# Tuning a nanobody against a putative Se/S carrier protein

The target was a putative Se/S carrier protein-like domain-containing protein from Eubacteriales, or possibly one domain of it: MQDREYIATFNSTHHALTFERAAKNCNLKIIIMPVPRSIKASCGLAIKFSEDALDDIKSLINEKNLNYSGLYKIEDSNGKKDYIKMLQI

The starting binder was a nanobody (VHH) of 119 residues: EVQLVESGGGLVQPGGSLTLSCAASGSTDGIYIMAWYRQAPGKKRELVAGIDESGIAHYMDSVKGRFTISRDNAKNSVYLQMNSLRAEDTAVYYCAALQILADDVKRYWGQGTLVTVSS

Predicted starting complex, target first:
Amino acid sequence: MQDREYIATFNSTHHALTFERAAKNCNLKIIIMPVPRSIKASCGLAIKFSEDALDDIKSLINEKNLNYSGLYKIEDSNGKKDYIKMLQI
Amino acid sequence: EVQLVESGGGLVQPGGSLTLSCAASGSTDGIYIMAWYRQAPGKKRELVAGIDESGIAHYMDSVKGRFTISRDNAKNSVYLQMNSLRAEDTAVYYCAALQILADDVKRYWGQGTLVTVSS
Repeated sequence: MQDREYIATFNSTHHALTFERAAKNCNLKIIIMPVPRSIKASCGLAIKFSEDALDDIKSLINEKNLNYSGLYKIEDSNGKKDYIKMLQI
Repeated sequence: EVQLVESGGGLVQPGGSLTLSCAASGSTDGIYIMAWYRQAPGKKRELVAGIDESGIAHYMDSVKGRFTISRDNAKNSVYLQMNSLRAEDTAVYYCAALQILADDVKRYWGQGTLVTVSS
């Protein structure tokens, strides 16, 4: 029905850009976006990707020692998005 | 919407210095980050340095201590001072900008400027 989506968050713009470049260099489909306000009140970057990239994203994080601050599962209910923080990957 | 124009590339000897410049024009409201990337022949594009609107800068490990990124917000311009240049710094250097408007991020690329480090 719907493809499950995820976002990664970052403590710095450098970590976000490094993560994005690594993912794109491996031809992974990702979207850079503003961090959702329900997660963080201040301005920042997040990276969204779908379920079919999740295992590859996890592998890339481990291989390249990529820095990120959190990983969230997106739940869509009645057009409202909830962000559920995932435990350690 | 946003145009980025790089300048300052050229041929330089190892150990030499070069300053790259990039000016943004057009609808420049909301430009959050400006950055330099590079791509050497047969290699993938890599992030060299980035700087946010507050002037906080970050660098790839191999250029720390040799390169300095700076920003002039009044001119919507970013600069890359490259010192102690090495042959492995030879690449096409691309200016990039990330613009945040409402719930969207847009990325813009310049056309690139060639830096060749060779004796």

The site on the target combined helical residues (T13, H14, L17, T18, E20, R21, K24 and N25), hydrophobic strand residues (I32, M33, P34 and L45) and the loop residues C43 and G44. Numbering runs sequentially along each chain and follows no antibody scheme. All structures and outcomes here were computed, and none was tested by experiment.

In the starting model, the binder's Y32, I33, L47, H58 and L98 gathered around the target's T13, H14 and L17, while its V105 lay against the strand. Its framework residues K44 and R45 hydrogen-bonded to target N25, and its R107 formed a salt bridge with target E20. Each trial added mutations to the best design so far, called the incumbent, and was judged against it.

1. H58F in CDR2 was paired with D104E in CDR3. H58 had rested against target H14, while D104 had only grazed target P34. With both mutations on the binder, predicted binding rose sharply, and the variant became the incumbent. F58 packed against the target's T13, H14 and L17, E104 still only grazed P34, and binder Y32 lost its packing on T13. The nonpolar ring probably covered this helical patch better than histidine had, although neither mutation was tested alone.

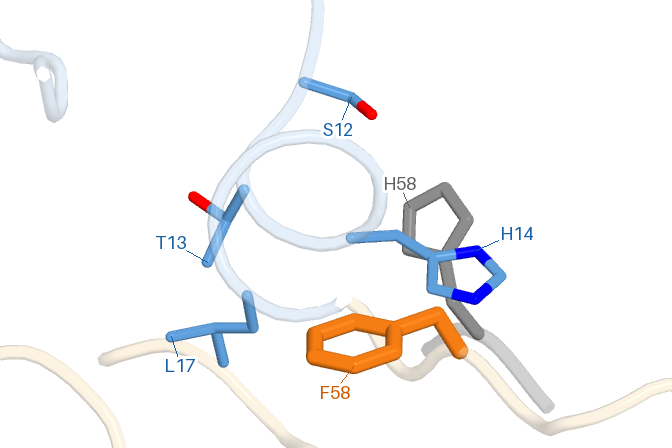
H58F is shown with target S12, T13, H14 and L17, with the old side chain in gray, the new one in orange and the target's residues in blue. Here and below, any dashes link polar atoms that lie close in one sampled model; a bond that most other predictions lack is treated as absent in the text.

2. F58Y added a hydroxyl to the ring that spanned target T13, H14 and L17. The predicted effect was much weaker binding, so F58 stayed. Y58 kept H14 and L17 but lost T13, which binder Y32 picked up. A hydroxyl needs room and a hydrogen-bond partner when buried, and this patch may have offered neither.

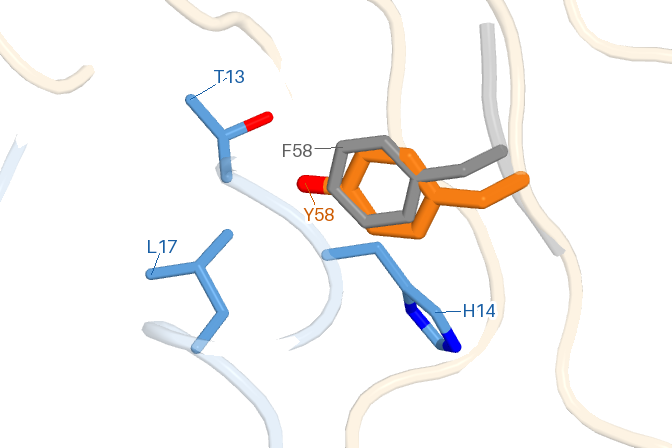
F58Y is shown beside target T13, H14 and L17.

3. Y32M and I33H changed neighbors in CDR1. Y32 had packed against target C43 and L45, and I33 against target T13. Relative to the incumbent, the pair was predicted to disfavor complex formation and was dropped. M32 kept only C43, H33 touched T13 and L17, and the binder's L98, I100 and V105 settled onto L45. The framework's hydrogen bonds to target N25 disappeared. The rearrangement may have cost more than the new packing returned, but this trial could not apportion the loss.

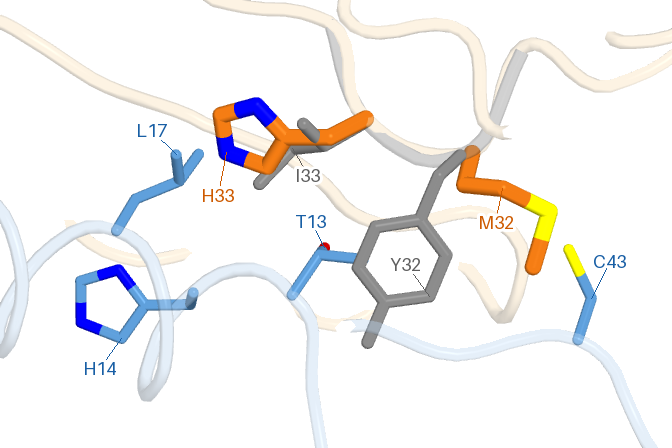
Y32M and I33H are shown with target T13, H14, L17 and C43, with the old binder laid onto the new pose.

4. Y32A removed the ring that lay on target C43 and L45, and Y59R replaced a CDR2 tyrosine that brushed target H14. Once both were made, the binder was expected to grip far more loosely than the incumbent, and neither was kept. Neither new residue held a steady contact. CDR3 gained packing on target G44 and L45, but F58 lost target L17 and R45 lost its bond to target N25. Removing the ring at 32 was a plausible cause, though the new charge at 59 could have contributed.

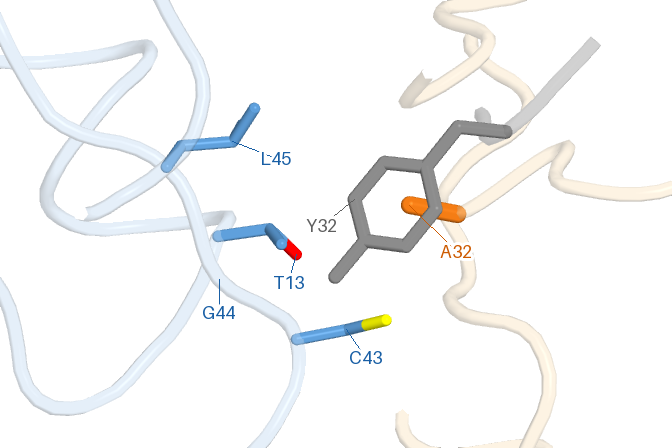
Y32A is shown among target T13, C43, G44 and L45.

5. F58L put a branched aliphatic side chain in place of the ring covering target T13, H14 and L17. This binder was computed to bind much more loosely and was set aside. Its placement on the target was too uncertain for contacts to be read. Since leucine is also nonpolar, the result suggested that the ring's size or flat shape mattered.

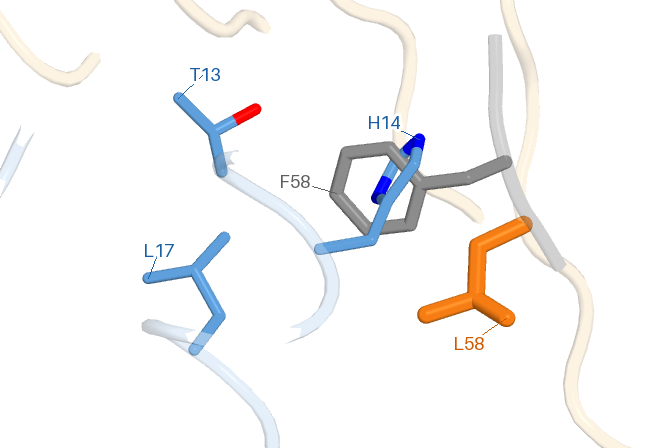
F58L is shown with target T13, H14 and L17.

6. L98M altered a CDR3 residue that lightly touched target L17, I32 and L45. In the prediction it seemed to hurt binding, and L98 remained. M98 packed against all three residues, but binder K44 and R45 lost their hydrogen bonds to target N25. The longer side chain may have gained local contact by nudging the framework out of position.

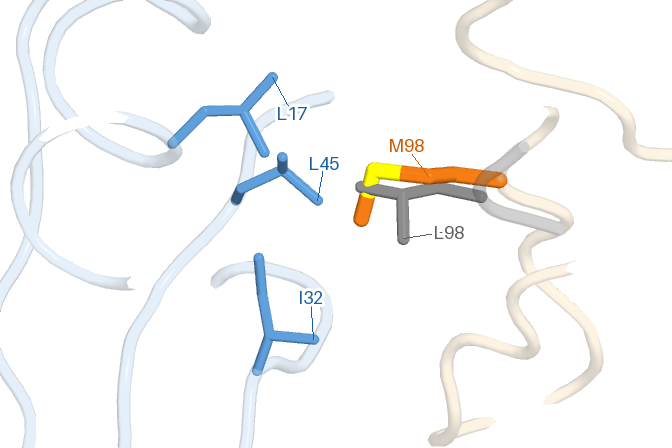
L98M is shown beside target L17, I32 and L45.

7. Y32V shortened the CDR1 side chain that reached target C43 and L45. Modelled binding fell steeply against the incumbent, which stood. V32 touched target T13 instead. Binder I100 took up C43 and L45, and I33 gained target L17, while the framework lost part of its hold on target N25. This single mutation pointed to a need for tyrosine's reach or ring, which neighboring residues apparently could not replace.

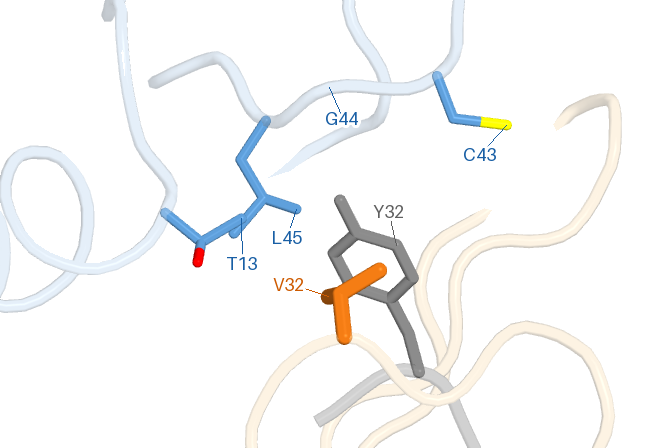
Y32V is shown with target T13, C43, G44 and L45.

8. V105F enlarged the CDR3 residue seated on target I32, M33 and P34. The predicted effect was far weaker binding, so valine was retained. No reliable pose emerged, leaving no contacts to explain the result. One possibility was that a phenyl ring was too bulky for the space against the strand.

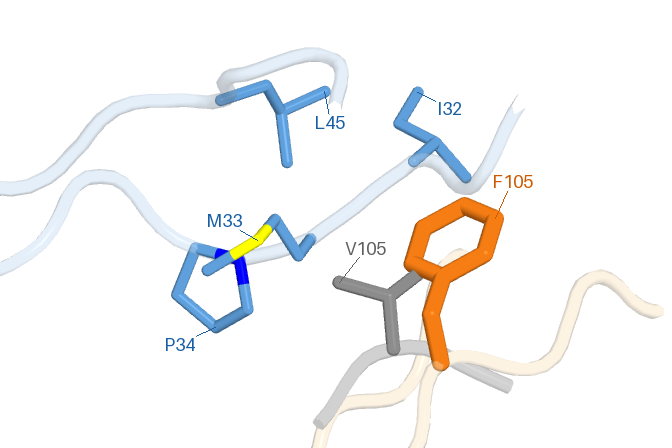
V105F is shown near target I32, M33, P34 and L45.

9. I33L moved the branch point of a CDR1 side chain that leaned on target T13. Compared with the incumbent, it appeared in the model to disfavor the complex and was not kept. L33 still touched T13, and binder Y32 gained a hydrogen bond to that residue, but R45 lost its bond to target N25. Because leucine and isoleucine are isomers, shape was the likely issue, perhaps the loss of branching next to the backbone.

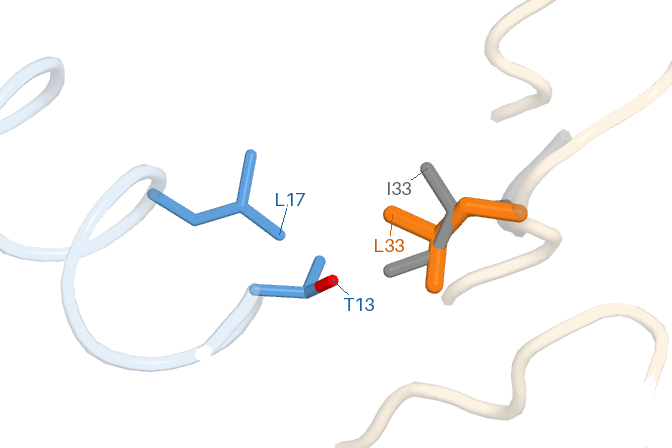
I33L is shown with target T13 and L17.

10. F58S exchanged the ring on target T13, H14 and L17 for a small polar group. With this mutation, the binder was predicted to hold the target far more loosely, and the incumbent stayed. S58 touched only H14, to which it formed a hydrogen bond. Binder Y32, I33 and L98 gained packing on target T13, L45 and L17, respectively. These gains apparently did not repay the loss of a broad nonpolar surface.

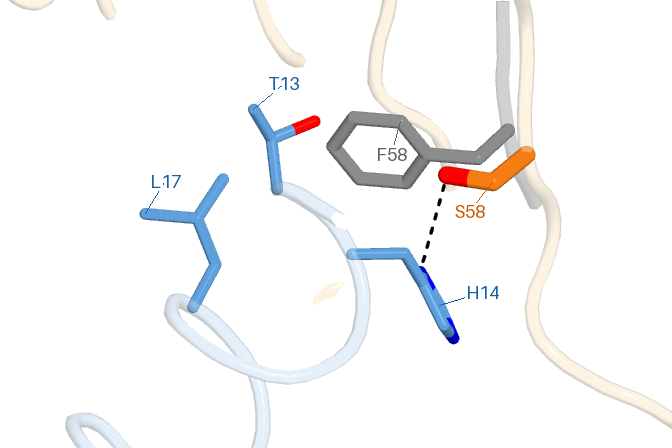
F58S is shown beside target T13, H14 and L17.

11. D103W and V105N were made together in CDR3. D103 had skimmed target P34, whereas V105 had sat against target I32, M33 and P34. The variant was expected to bind much less tightly and was discarded. It could not be placed with confidence. A polar amide facing the hydrophobic strand was a reasonable suspect, but its effect could not be separated from that of the large tryptophan.

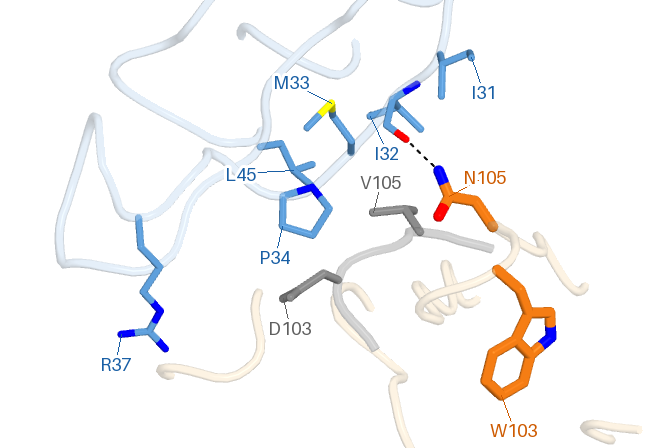
V105N and D103W are shown with target I31, I32, M33, P34, R37 and L45.

12. Y59W enlarged the CDR2 aromatic that made glancing contact with target H14. It seemed to harm computed binding, so Y59 was kept. W59 touched H14 just as lightly, and the contacts offered no explanation for the decline.

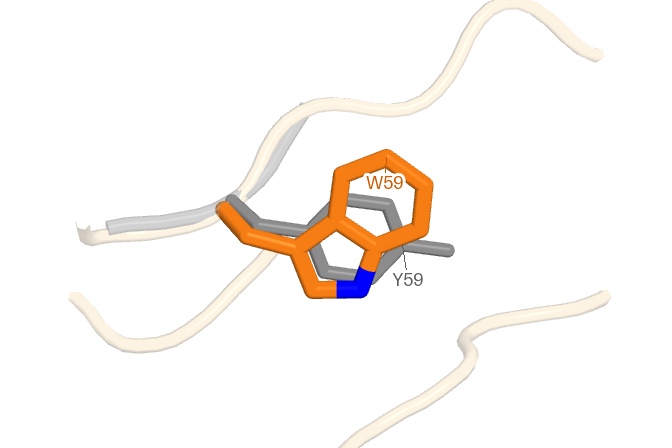
Y59W is shown with no target residue close enough to be drawn.

13. D52E lengthened an acidic CDR2 residue that had no steady contact with the target. Predicted binding went up, and the variant became the incumbent, now carrying H58F, D104E and D52E. E52 packed against target T13 and hydrogen-bonded to it. The extra methylene probably let the carboxylate reach a partner that aspartate could not, and no contact was lost elsewhere.

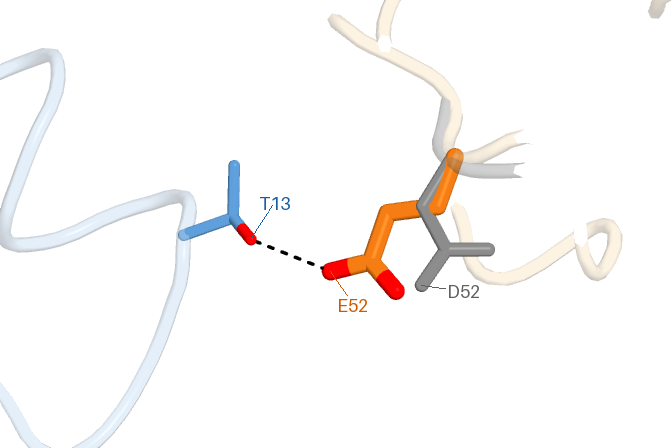
D52E is shown next to target T13.

14. F58P replaced the ring on target T13, H14 and L17, and V105L extended the side chain on target I32, M33 and P34. The expected effect was much weaker binding, and neither was carried forward. P58 touched only H14, while L105 kept valine's partners and binder Y32 gained target L45. The reduced coverage at 58 fitted the other substitutions there, although a cost from L105 could not be excluded.

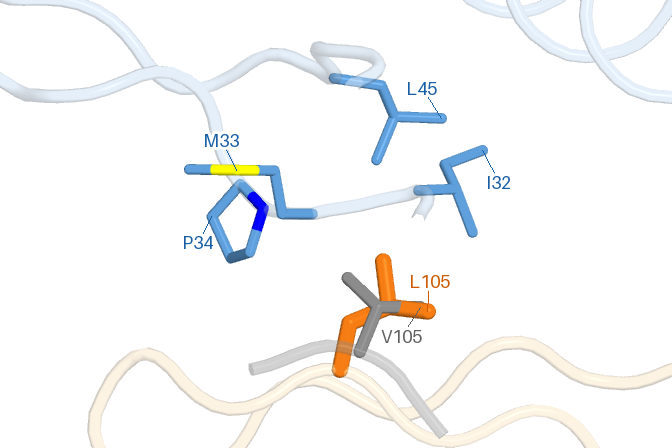
V105L is shown with target I32, M33, P34 and L45.

15. Y59R and V105D introduced charges where tyrosine had brushed target H14 and valine had covered target I32, M33 and P34. Relative to the incumbent, the pair was predicted to disfavor complex formation strongly and was rejected. The pose was too uncertain to interpret. Burying a carboxylate against nonpolar residues would be costly, but neither mutation was isolated.

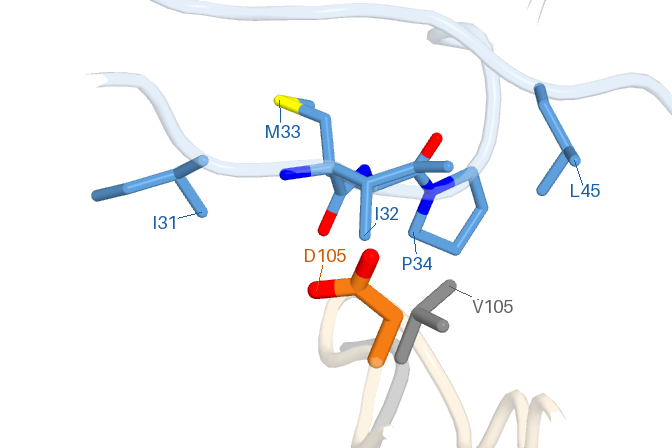
V105D is shown with target I31, I32, M33, P34 and L45, with the variant laid onto the earlier design's pose.

16. I33H, this time alone, changed the CDR1 residue resting on target T13. Once it was made, the modelled grip was looser than the incumbent's, so histidine was not adopted. H33 kept T13, and binder Y32 and E52 gained hydrogen bonds to that residue, but K44 and R45 let go of target N25. The same loss had occurred in trial 3, suggesting that the polar ring fitted only at the expense of the framework contacts.

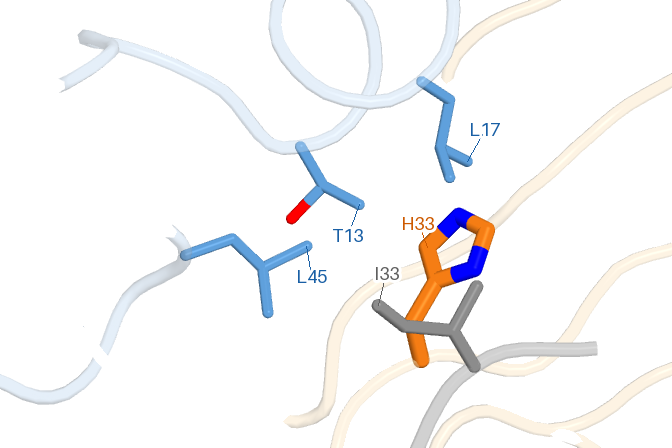
I33H is shown beside target T13, L17 and L45.

17. I33S placed a small polar residue where isoleucine had packed against target T13. This variant was computed to bind more loosely and was dropped. S33 only grazed target T13 and L17, although binder Y32 and L98 gained contact with target L45. Serine probably offered too little nonpolar surface to this part of the helix.

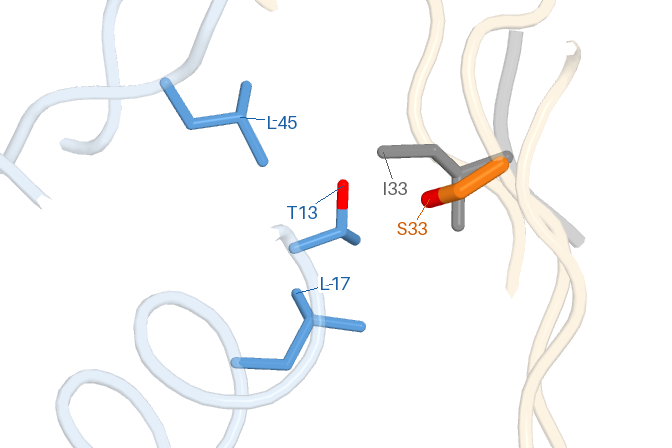
I33S is shown with target T13, L17 and L45.

18. I33V trimmed one carbon from the isoleucine lying against target T13. In the prediction it seemed to help binding, and the variant became the incumbent. V33 packed against both T13 and L17 of the target, and binder Y32 gained target L45, with nothing lost elsewhere. Valine kept isoleucine's nonpolar character and branching near the backbone, and its smaller size may have let CDR1 settle more snugly.

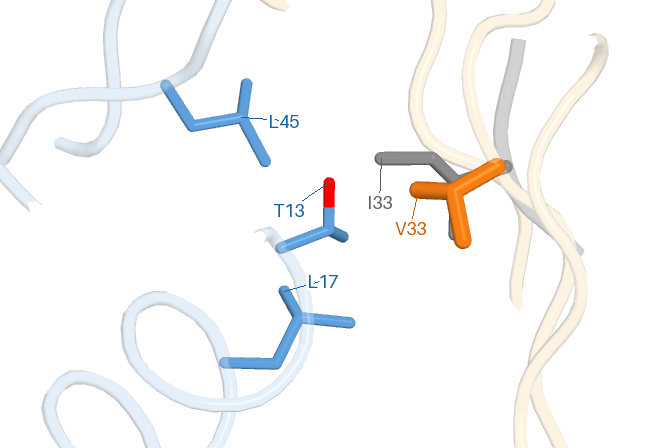
I33V is shown beside target T13, L17 and L45.

The best design overall carried I33V, D52E, H58F and D104E. It was predicted to bind far better than the starting nanobody, and its interface was modelled with confidence.

Its sequence was: EVQLVESGGGLVQPGGSLTLSCAASGSTDGIYVMAWYRQAPGKKRELVAGIEESGIAFYMDSVKGRFTISRDNAKNSVYLQMNSLRAEDTAVYYCAALQILADEVKRYWGQGTLVTVSS

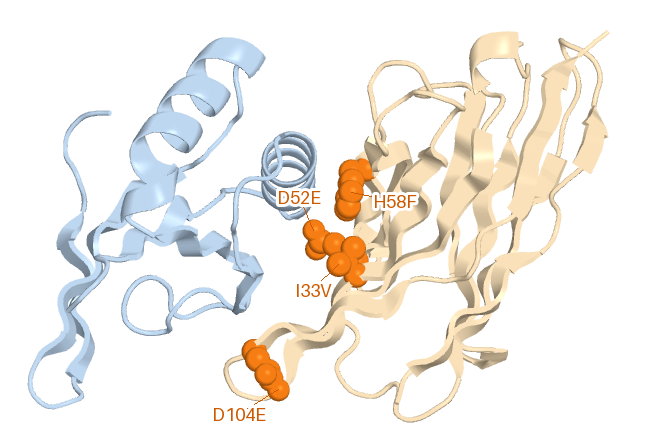
The whole final complex is shown with the target in pale blue, the binder in pale orange and the side chains that differ from the start as orange spheres.

On the target's helical patch of T13, H14 and L17, the predictions favored phenylalanine at binder position 58, where tyrosine, leucine and serine each fared far worse. At 33 they favored a compact, nonpolar, beta-branched residue, with valine ahead of isoleucine, and isoleucine ahead of leucine, histidine and serine. Glutamate at 52 supplied the reach to hydrogen-bond to target T13, and tyrosine at 32 linked T13 with the target's C43 and L45.

On the strand, the predictions favored keeping a small hydrophobic residue, valine, at binder position 105. Phenylalanine there fared poorly, as did the double mutants that made it polar or charged. Binder L98 and I100 completed the packing on target L45, and L47 lay on target L17. The salt bridge from binder R107 to target E20 persisted, despite the like charge of target K24 nearby, but was never probed, and binder E104 was never tested on its own. Finally, the predictions favored preserving the hydrogen bonds from binder K44 and R45 to target N25: every variant seen to lose either ranked below the incumbent, whatever contacts it gained elsewhere.